Student: The target is a DUF3846 domain-containing protein from Microbacterium.

Target sequence: MVHGIYIPAADAWDIEAREYVHLEDYQSAVDGWIEAVDLPDFGCTLFVNEDGLLRGLPYNRRATYLWWYHVPQARDRARLVGDVVAVGLAYAEIGESTNLSPNSGELLLGNTPCQVEMQGLESLERRWTPTGEQSYIDAMIGVTLLMEYAPEWTLRVVPAR

Starting minibinder: ETVTYNIYLYFLLPQLEDGKKEYLGLKVTFTETIPPNGGDITVTATIVVSETDDPDDPDDPDDVDETIDLNNPEDSEKLKELRERIESR

In silico complex, binder last:
């Protein structure tokens, strides 16, 4: 049994904690055969429908920005479509997914308030707090989009203190 | 289909004389055109810059200093100046 997070493609539907036991559970969640996308710095593997683009599955904004935030070089390559499953890092070892860490799960579920930080040019430790704590998802999307237009800005999303 | 997304960023400005906290507030608005079947996503983006001494006020800031259209190359100098303003001593 693997503890993971279900990220539906429609923004109106909640991200939810799920448990996955057999390969069929992953396949049912993404509605087809799975493909893996690794986010090593987040300790996460995303499972997506391997034929999603061909089938015209709907754009998954939250999963796509999660991927691009943690793997910036992916931004020019592709986007994610369809419903997505997030688990801990999964390796080529057969049948072996790992649990998503509780910290990563709480971020995705919106249970950890976050803030944006900018790294100062004269001080690498300059910090500030945005007004209104934000979910990890909202902050991560906003930062990823802003850095596209302001690539010299060094921004990150951290748990609020 | 078009989706609008806002994010609010507040940067504490350097305190100079009286110790009052002032914030530079950025309202960043993104408008995404979402293709129905996986085509190119189009994004427009605008920053509205304001100053406030109360970042927790639910009302929008009344004192808009400027608006930056991130899709307009003529506004690139405004973006550079905004970065410097955040970094000022």
């Amino acid at each position: 049994m693997v503890h993971g997070i279900y990220i539906p493609a429609a923004d109106a539907w909640d991200i939810e904690a799920r448990e996955y036991v057999h390969l069929e559970d992953y396949q049912s969640a993404v509605d087809g055969w799975i493909e893996a996308v690794d986010l090593p710095d987040f300790g996460c593997t995303l499972f997506v429908n391997e034929d999603g683009l061909l089938r015209g599955l709907p754009y998954n904004r939250r999963a796509t920005y999660l991927w691009w935030y943690h793997v910036p070089q992916a931004r020019d390559r592709a986007r994610l479509v369809g419903d997505v499953v997030a688990v801990g890092l999964a390796y080529a070892e057969i049948g072996e997914s790992t649990n998503l860490s509780p910290n990563s799960g709480e971020l995705l579920l919106g249970n950890t308030p976050c803030q944006v930080e900018m790294q100062g040019l004269e001080s690498l430790e300059r910090r500030w707090t945005p007004t209104g704590e934000q979910s990890y998802i909202d902050a991560m999307i906003g930062v990823t989009l802003l850095m596209e237009y302001a690539p010299e800005w060094t921004l990150r999303v951290v748990p609020a203190r | 289909e078009t989706v609008t997304y806002n994010i609010y960023l507040y940067f504490l400005l350097p305190q100079l004389e009286d110790g009052k906290k002032e914030y530079l507030g950025l309202k960043v608005t993104f408008t995404e055109t979402i293709p129905p079947n996986g085509g190119d996503i189009t994004v427009t983006a605008t920053i509205v810059v304001s100053e406030t001494d109360d970042p927790d006020d639910p009302d929008d800031p009344d004192d808009v200093d400027e608006t930056i259209d991130l899709n307009n190359p003529e506004d690139s100098e405004k973006l550079k100046e905004l970065r410097e303003r955040i970094e000022s001593r």

Every structure and binding outcome here comes from computation, with nothing measured.

The first step swaps Phe11Tyr and Phe30Tyr. Binder Phe11 touches target Met118 and Trp128, and Phe30 touches target Gly142, Leu145, Leu146 and Tyr149. Is predicted affinity better?

Tutor: No, it is poorer, so the start remains the reference, our best design so far. Tyr11 moves to target Thr129, while Tyr30 keeps only Leu145 of its old partners. The added hydroxyls may suit these greasy surfaces poorly.

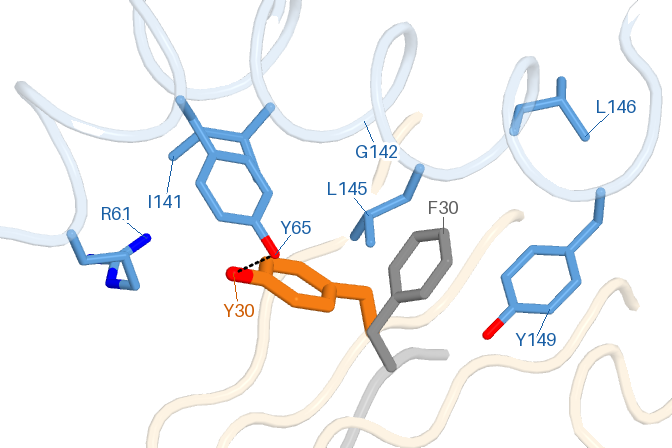
Phe30Tyr near target Leu145, Leu146 and Tyr149, with the old side chain gray, the new orange and target residues blue. Here and below, any dashes link polar atoms that lie close in one sampled model; a bond that most other predictions lack is treated as absent in the text.

Student: Are Phe11Leu and Ile47Met predicted to strengthen or weaken binding? Phe11 meets target Met118 and Trp128; Ile47 grazes target Leu146.

Tutor: Neither; predicted binding stays about the same, and the reference stands. Leu11 touches target Arg126 and Trp128, and Met47 reaches Trp153. The new contacts may simply offset those lost.

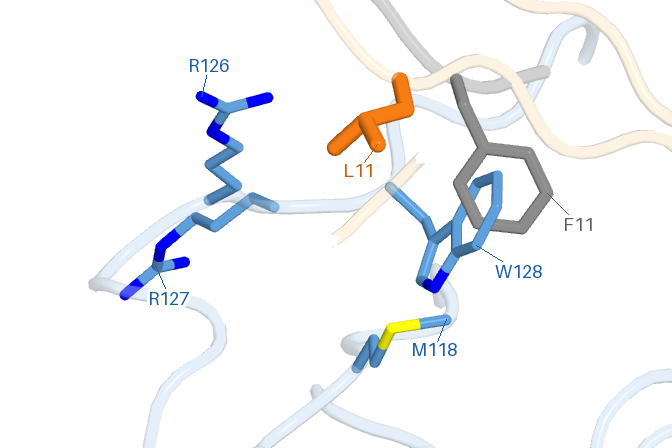
Phe11Leu near target Met118, Arg126 and Trp128.

Student: Loop residue Gly39 hydrogen-bonds through its backbone to target Arg79, while Asp63 has no lasting contact. Do Gly39Glu and Asp63Glu compromise predicted binding?

Tutor: No, they improve it, giving a new reference. Glu39 forms a salt bridge with Arg79, and the backbones of binder Pro36 and Asn37 bond to target Tyr59 and Arg79. Glu63 makes no stable contact, so the charge pairing is the likelier cause.

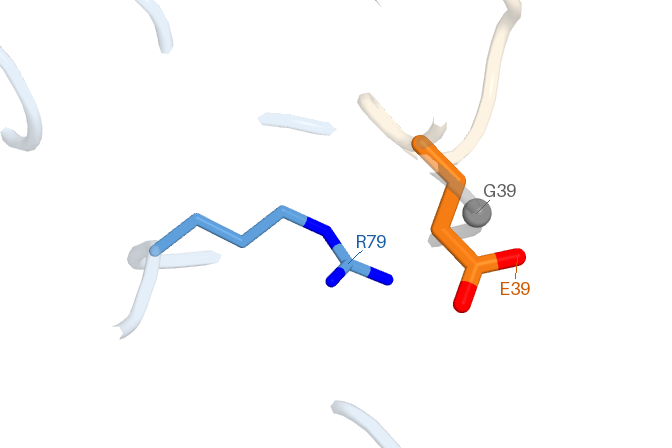
Gly39Glu beside target Arg79.

Student: Explain what Ile7Val and Leu82Gly do. Ile7, in the first strand, rests on target Gly142 and Val143; helical Leu82 rests on target Trp153.

Tutor: They greatly impair predicted binding and are dropped. The binder shifts, Val7 keeps only Gly142, and Gly82 loses Trp153. Both remove hydrophobic bulk, and glycine may also destabilize the helix.

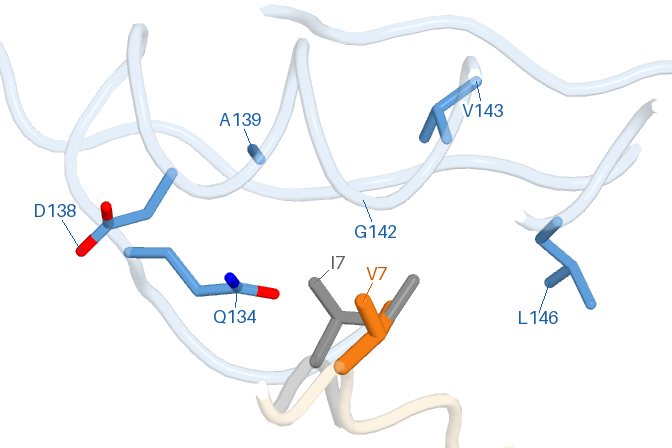
Ile7Val near target Gly142 and Val143.

Student: Would Ile7Thr and Phe30Leu strengthen the modelled grip? Ile7 covers target Gly142 and Val143; Phe30, in the second strand, spans Gly142, Leu145, Leu146 and Tyr149.

Tutor: No, they weaken it greatly, and the reference stays. Thr7 only skims the target, and Leu30 retains just Leu145. A small polar residue and a smaller, nonaromatic one probably cover this hydrophobic helix face poorly.

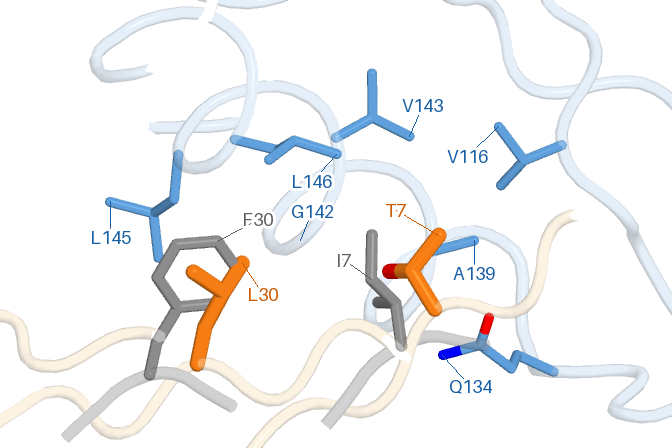
Phe30Leu and Ile7Thr near target Gly142, Val143, Leu145 and Leu146.

Student: Tyr5 leans on target Ile141, and Asn6 brushes target Gln134. Would you expect Tyr5Ala and Asn6Gly to help engagement?

Tutor: Yes, they should help, and this becomes the reference. Ala5 makes only faint contact, but the Gly6 backbone hydrogen-bonds to Gln134 and binder Ile7 gains target Val116. Trimming the side chains may let the strand settle closer.

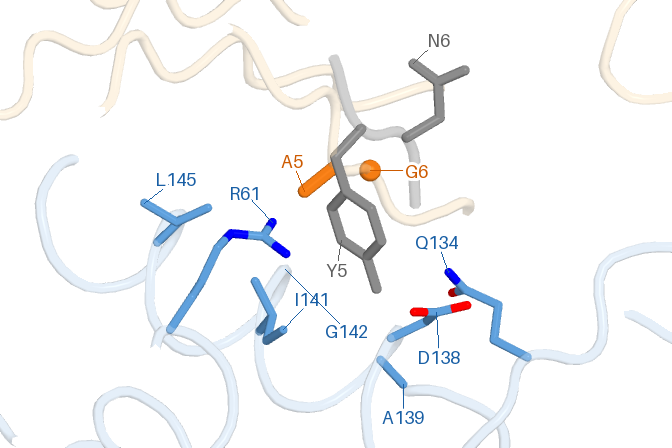
Tyr5Ala and Asn6Gly near target Gln134, Ile141 and Leu145.

Student: Glu32 forms a salt bridge with target Arg61 and a hydrogen bond with Tyr65; Ala45 touches target Tyr149. Do Glu32Arg and Ala45Val give better predicted affinity?

Tutor: No, far poorer, so both are discarded. No reliable bound arrangement emerges, leaving no contacts to read. Arginine would plausibly repel Arg61, though valine might also crowd Tyr149.

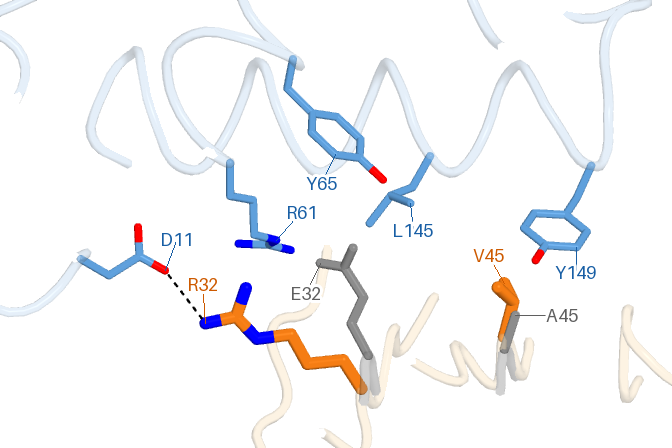
Glu32Arg and Ala45Val with target Arg61, Tyr65 and Tyr149.

Student: Tyr8 grazes target Gln134, and Ile34 lies against target Tyr59. Are Tyr8Asn and Ile34Asn predicted to strengthen or weaken binding?

Tutor: To weaken it, so the reference holds. Asn8 still grazes Gln134, but Asn34 only brushes Tyr59 and its neighbors. A polar amide is probably a poor substitute for a hydrocarbon against that ring.

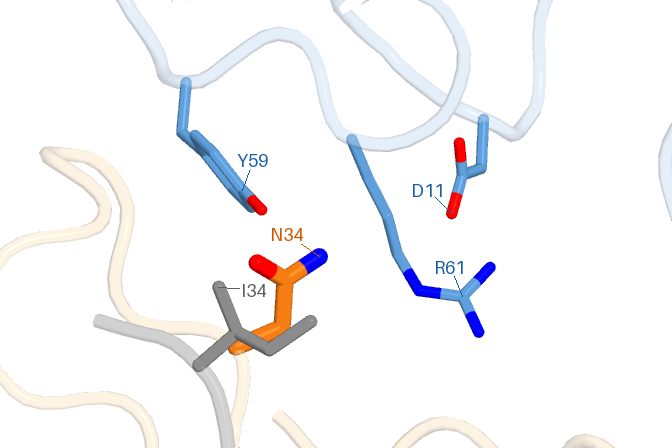
Ile34Asn near target Asp11, Tyr59 and Arg61.

Student: Ala5 lightly touches target Arg61, Ile141 and Leu145; Gly25 has no persistent partner. Do Ala5Tyr and Gly25Ala compromise predicted binding?

Tutor: Yes, severely, and neither is kept. The restored tyrosine contacts Ile141 and Leu145, but binder Val3 loses target Arg61 and Ile7 loses Val116. Its bulk may displace the strand, although Ala25, still without a partner, could strain the fold.

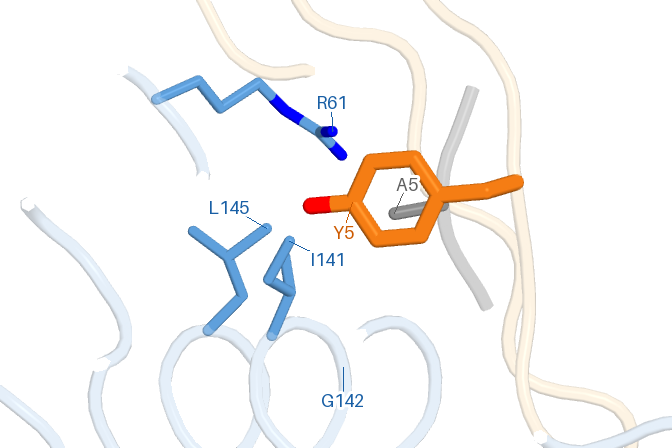
Ala5Tyr near target Arg61, Ile141 and Leu145.

Student: Explain what Pro36Glu and Thr52Ser do. Pro36 shares a backbone hydrogen bond with target Tyr59, while Thr52 makes no regular contact.

Tutor: They impair predicted binding and are dropped. Glu36 keeps the bond and Ser52 stays unengaged, so the contacts don't explain it. Proline may help by stiffening the loop.

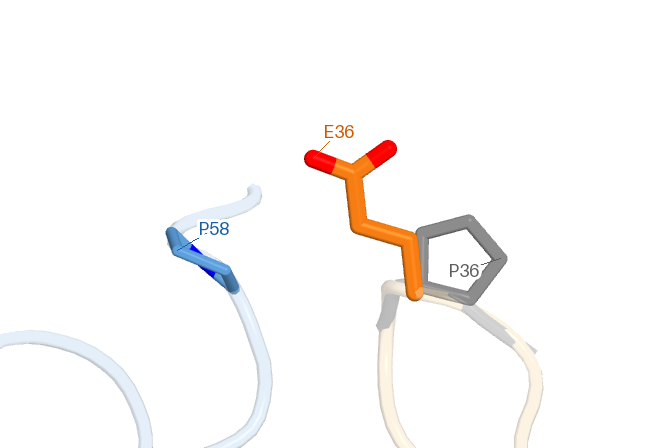
Pro36Glu beside target Pro58.

Student: Val3 touches target Arg61, and the Gly6 backbone bonds to target Gln134. Would Val3Tyr and Gly6Leu strengthen the modelled grip?

Tutor: No, it stays roughly where it was, as does the reference. Tyr3 adds target Asp11, and Leu6 keeps the backbone bond, suggesting that position 6 doesn't require glycine.

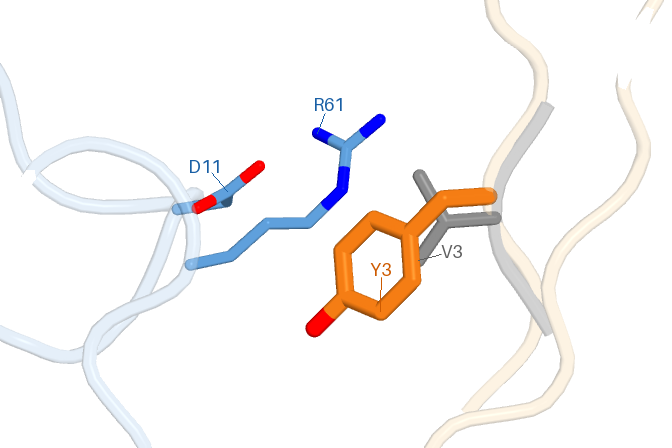
Val3Tyr near target Asp11 and Arg61.

Student: Ile7 now contacts target Val116, Gly142 and Val143, and loop residue Leu70 meets target Tyr149. Would you expect Ile7Met and Leu70Phe to help engagement?

Tutor: No, they should hinder it greatly, so we keep the reference. Phe70 adds target Leu146, but the binder moves, Met7 trades its partners for Ile141, and binder Gly6 loses its bond. Isoleucine's branched shape may matter, since another hydrophobic residue doesn't reproduce its fit.

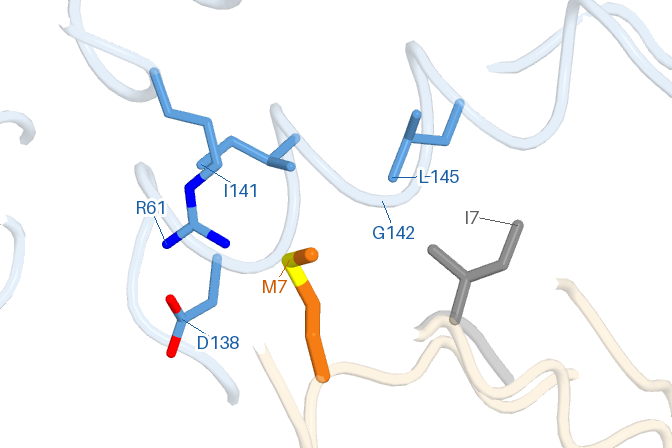
Ile7Met near target Ile141, Gly142 and Leu145, with the old binder overlaid on the new pose.

Student: Do Phe30Tyr and Ile34Ala give better predicted affinity? Phe30 still spans target Gly142, Leu145, Leu146 and Tyr149, and Ile34 meets Tyr59.

Tutor: No, far poorer, and both are rejected. Ala34 keeps Tyr59, while Tyr30 hydrogen-bonds to the Gly142 backbone and the binder repositions. As in the first step, Tyr30 loses Leu146 and Tyr149, so the hydroxyl may draw the ring away from its hydrophobic partners.

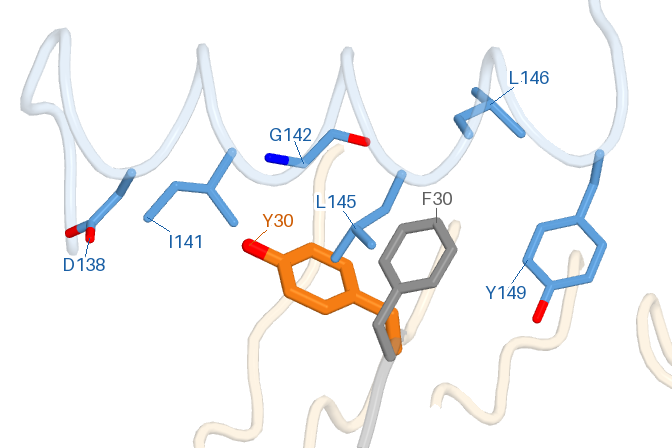
Phe30Tyr near target Gly142, Leu145, Leu146 and Tyr149.

Student: Glu32 pairs with target Arg61 and Tyr65, and terminal Arg89 skims target Glu122. Are Glu32Ala and Arg89Asn predicted to strengthen or weaken binding?

Tutor: To weaken it greatly; the reference stays. Again the complex has no dependable structure. Both steps that replace Glu32 end this way, suggesting that its carboxylate anchors the binder, though neither changes it alone.

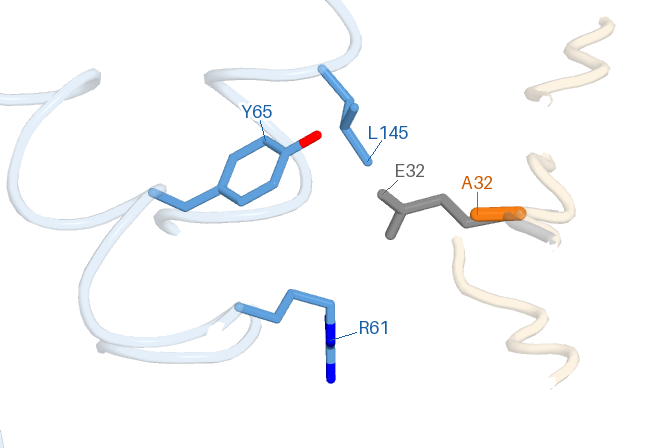
Glu32Ala with target Arg61, Tyr65 and Leu145.

Student: Leu70 touches target Tyr149, while helical Arg83 bonds to the target's Glu152 backbone and lies on Trp153. Do Leu70Pro and Arg83Lys compromise predicted binding?

Tutor: No, they roughly match the reference, which stays. Pro70 keeps Tyr149; Lys83 keeps Trp153 and forms a salt bridge with Glu152. That gain may be offset as binder Glu87 nears the like-charged Glu152 and Leu79 loses Trp153.

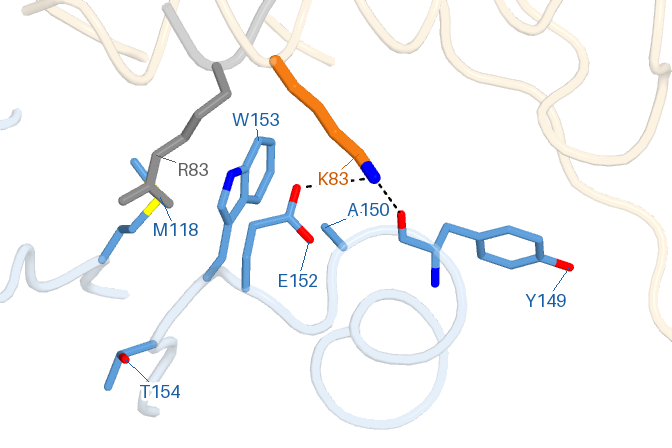
Arg83Lys near target Tyr149, Glu152 and Trp153.

Student: Explain what Leu12Glu and Glu81Lys do. Leu12 just brushes target Arg126, and Glu81 has no lasting contact.

Tutor: They leave predicted binding about unchanged and aren't carried forward. Neither new residue engages the target consistently, which probably explains why these charge changes matter so little.

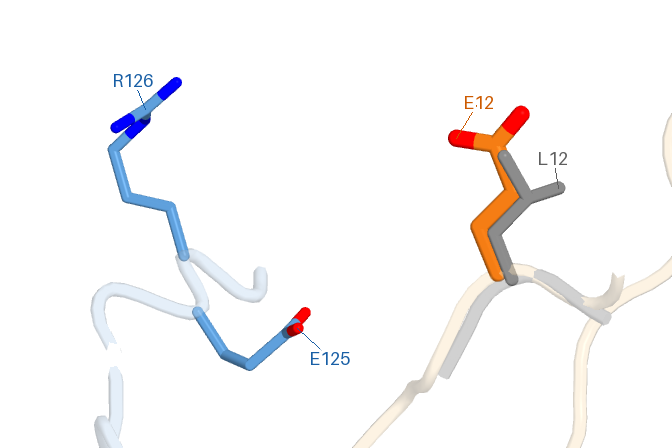
Leu12Glu near target Glu125 and Arg126.

Student: Would Ile34Val and Arg83Thr strengthen the modelled grip? Ile34 rests on target Tyr59; Arg83 holds the Glu152 backbone and touches Trp153.

Tutor: Yes, they strengthen it, making a new reference. Val34 keeps Tyr59, and Thr83 touches Glu152 and Trp153, hydrogen-bonding to the latter. The binder shifts: Ile7 moves to target Ile141, Leu9 gains Gly142, and Tyr8 takes over the backbone bond to Gln134. The shorter side chains may allow better seating, but their shares can't be separated.

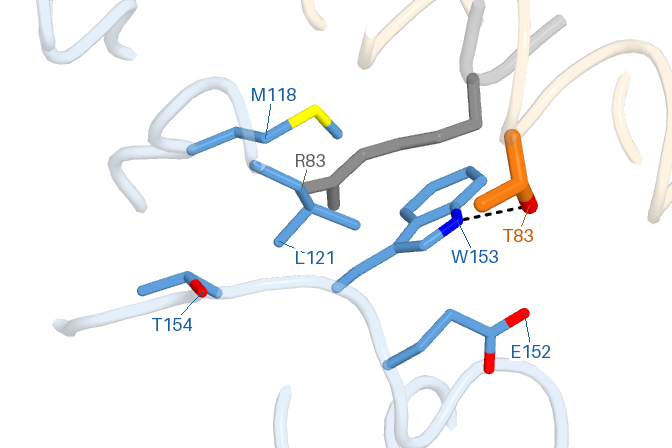
Arg83Thr near target Glu152 and Trp153.

Student: In the loops, the Asn37 backbone bonds to target Arg79, and Asn71 hydrogen-bonds to target Tyr149. Would you expect Asn37Asp and Asn71Arg to help engagement?

Tutor: No, they should hinder it greatly, so both are dropped. Asp37 keeps the backbone bond without adding a salt bridge, and Arg71 touches Tyr149 without the hydrogen bond. The binder shifts, undoing the latest gains at Ile7, Tyr8 and Leu9. Arginine may be too long here, though Asp37 could contribute.

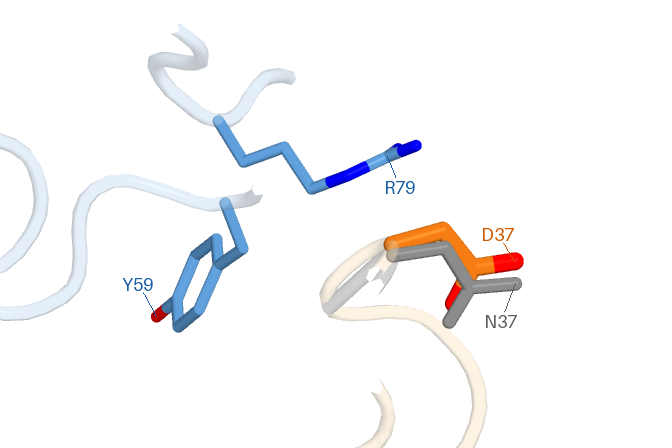
Asn37Asp near target Tyr59 and Arg79.

Student: Which design is best overall?

Tutor: The one carrying Tyr5Ala, Asn6Gly, Ile34Val, Gly39Glu, Asp63Glu and Arg83Thr. It is predicted to bind far better than the start, with a confidently modelled interface.

Final sequence: ETVTAGIYLYFLLPQLEDGKKEYLGLKVTFTETVPPNGEDITVTATIVVSETDDPDDPDDPDEVDETIDLNNPEDSEKLKELTERIESR

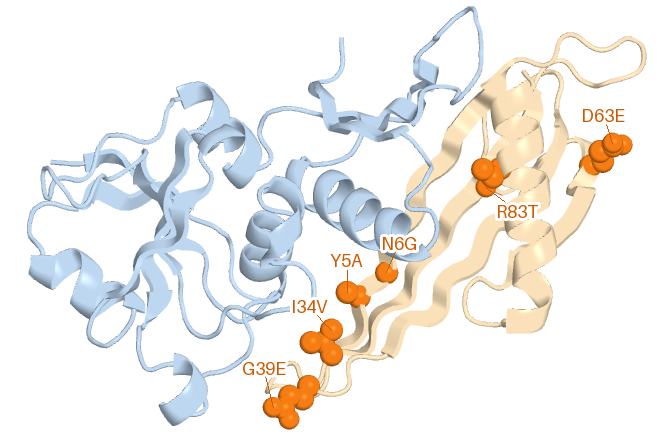
The final complex, with the target pale blue, the binder pale orange and side chains that differ from the start as orange spheres.

Student: What does this target want from a binder?

Tutor: The predictions favor a hydrophobic core flanked by well-placed acids, though paired swaps make individual credit tentative. Binder Ile7, Leu9 and Phe30 cover the target helix from Ile141 to Tyr149, with Phe11 reaching Val116, Met118 and Leu146. Binder Leu82, Ile86 and the compact, hydrogen-bonding Thr83 gather around target Trp153.

At the edges, they favor Glu32 facing target Arg61 and Tyr65, Glu39 facing Arg79, and Asn71 bonding to Tyr149. Binder position 34 suits a branched hydrophobic residue against target Tyr59, position 36 proline, and position 5 something small.

They argue against replacing Glu32, reshaping Ile7, giving Phe30 a hydroxyl or a smaller side chain, and putting glycine at 82. An extra contact is no guarantee of better predicted binding when it disturbs the fit nearby.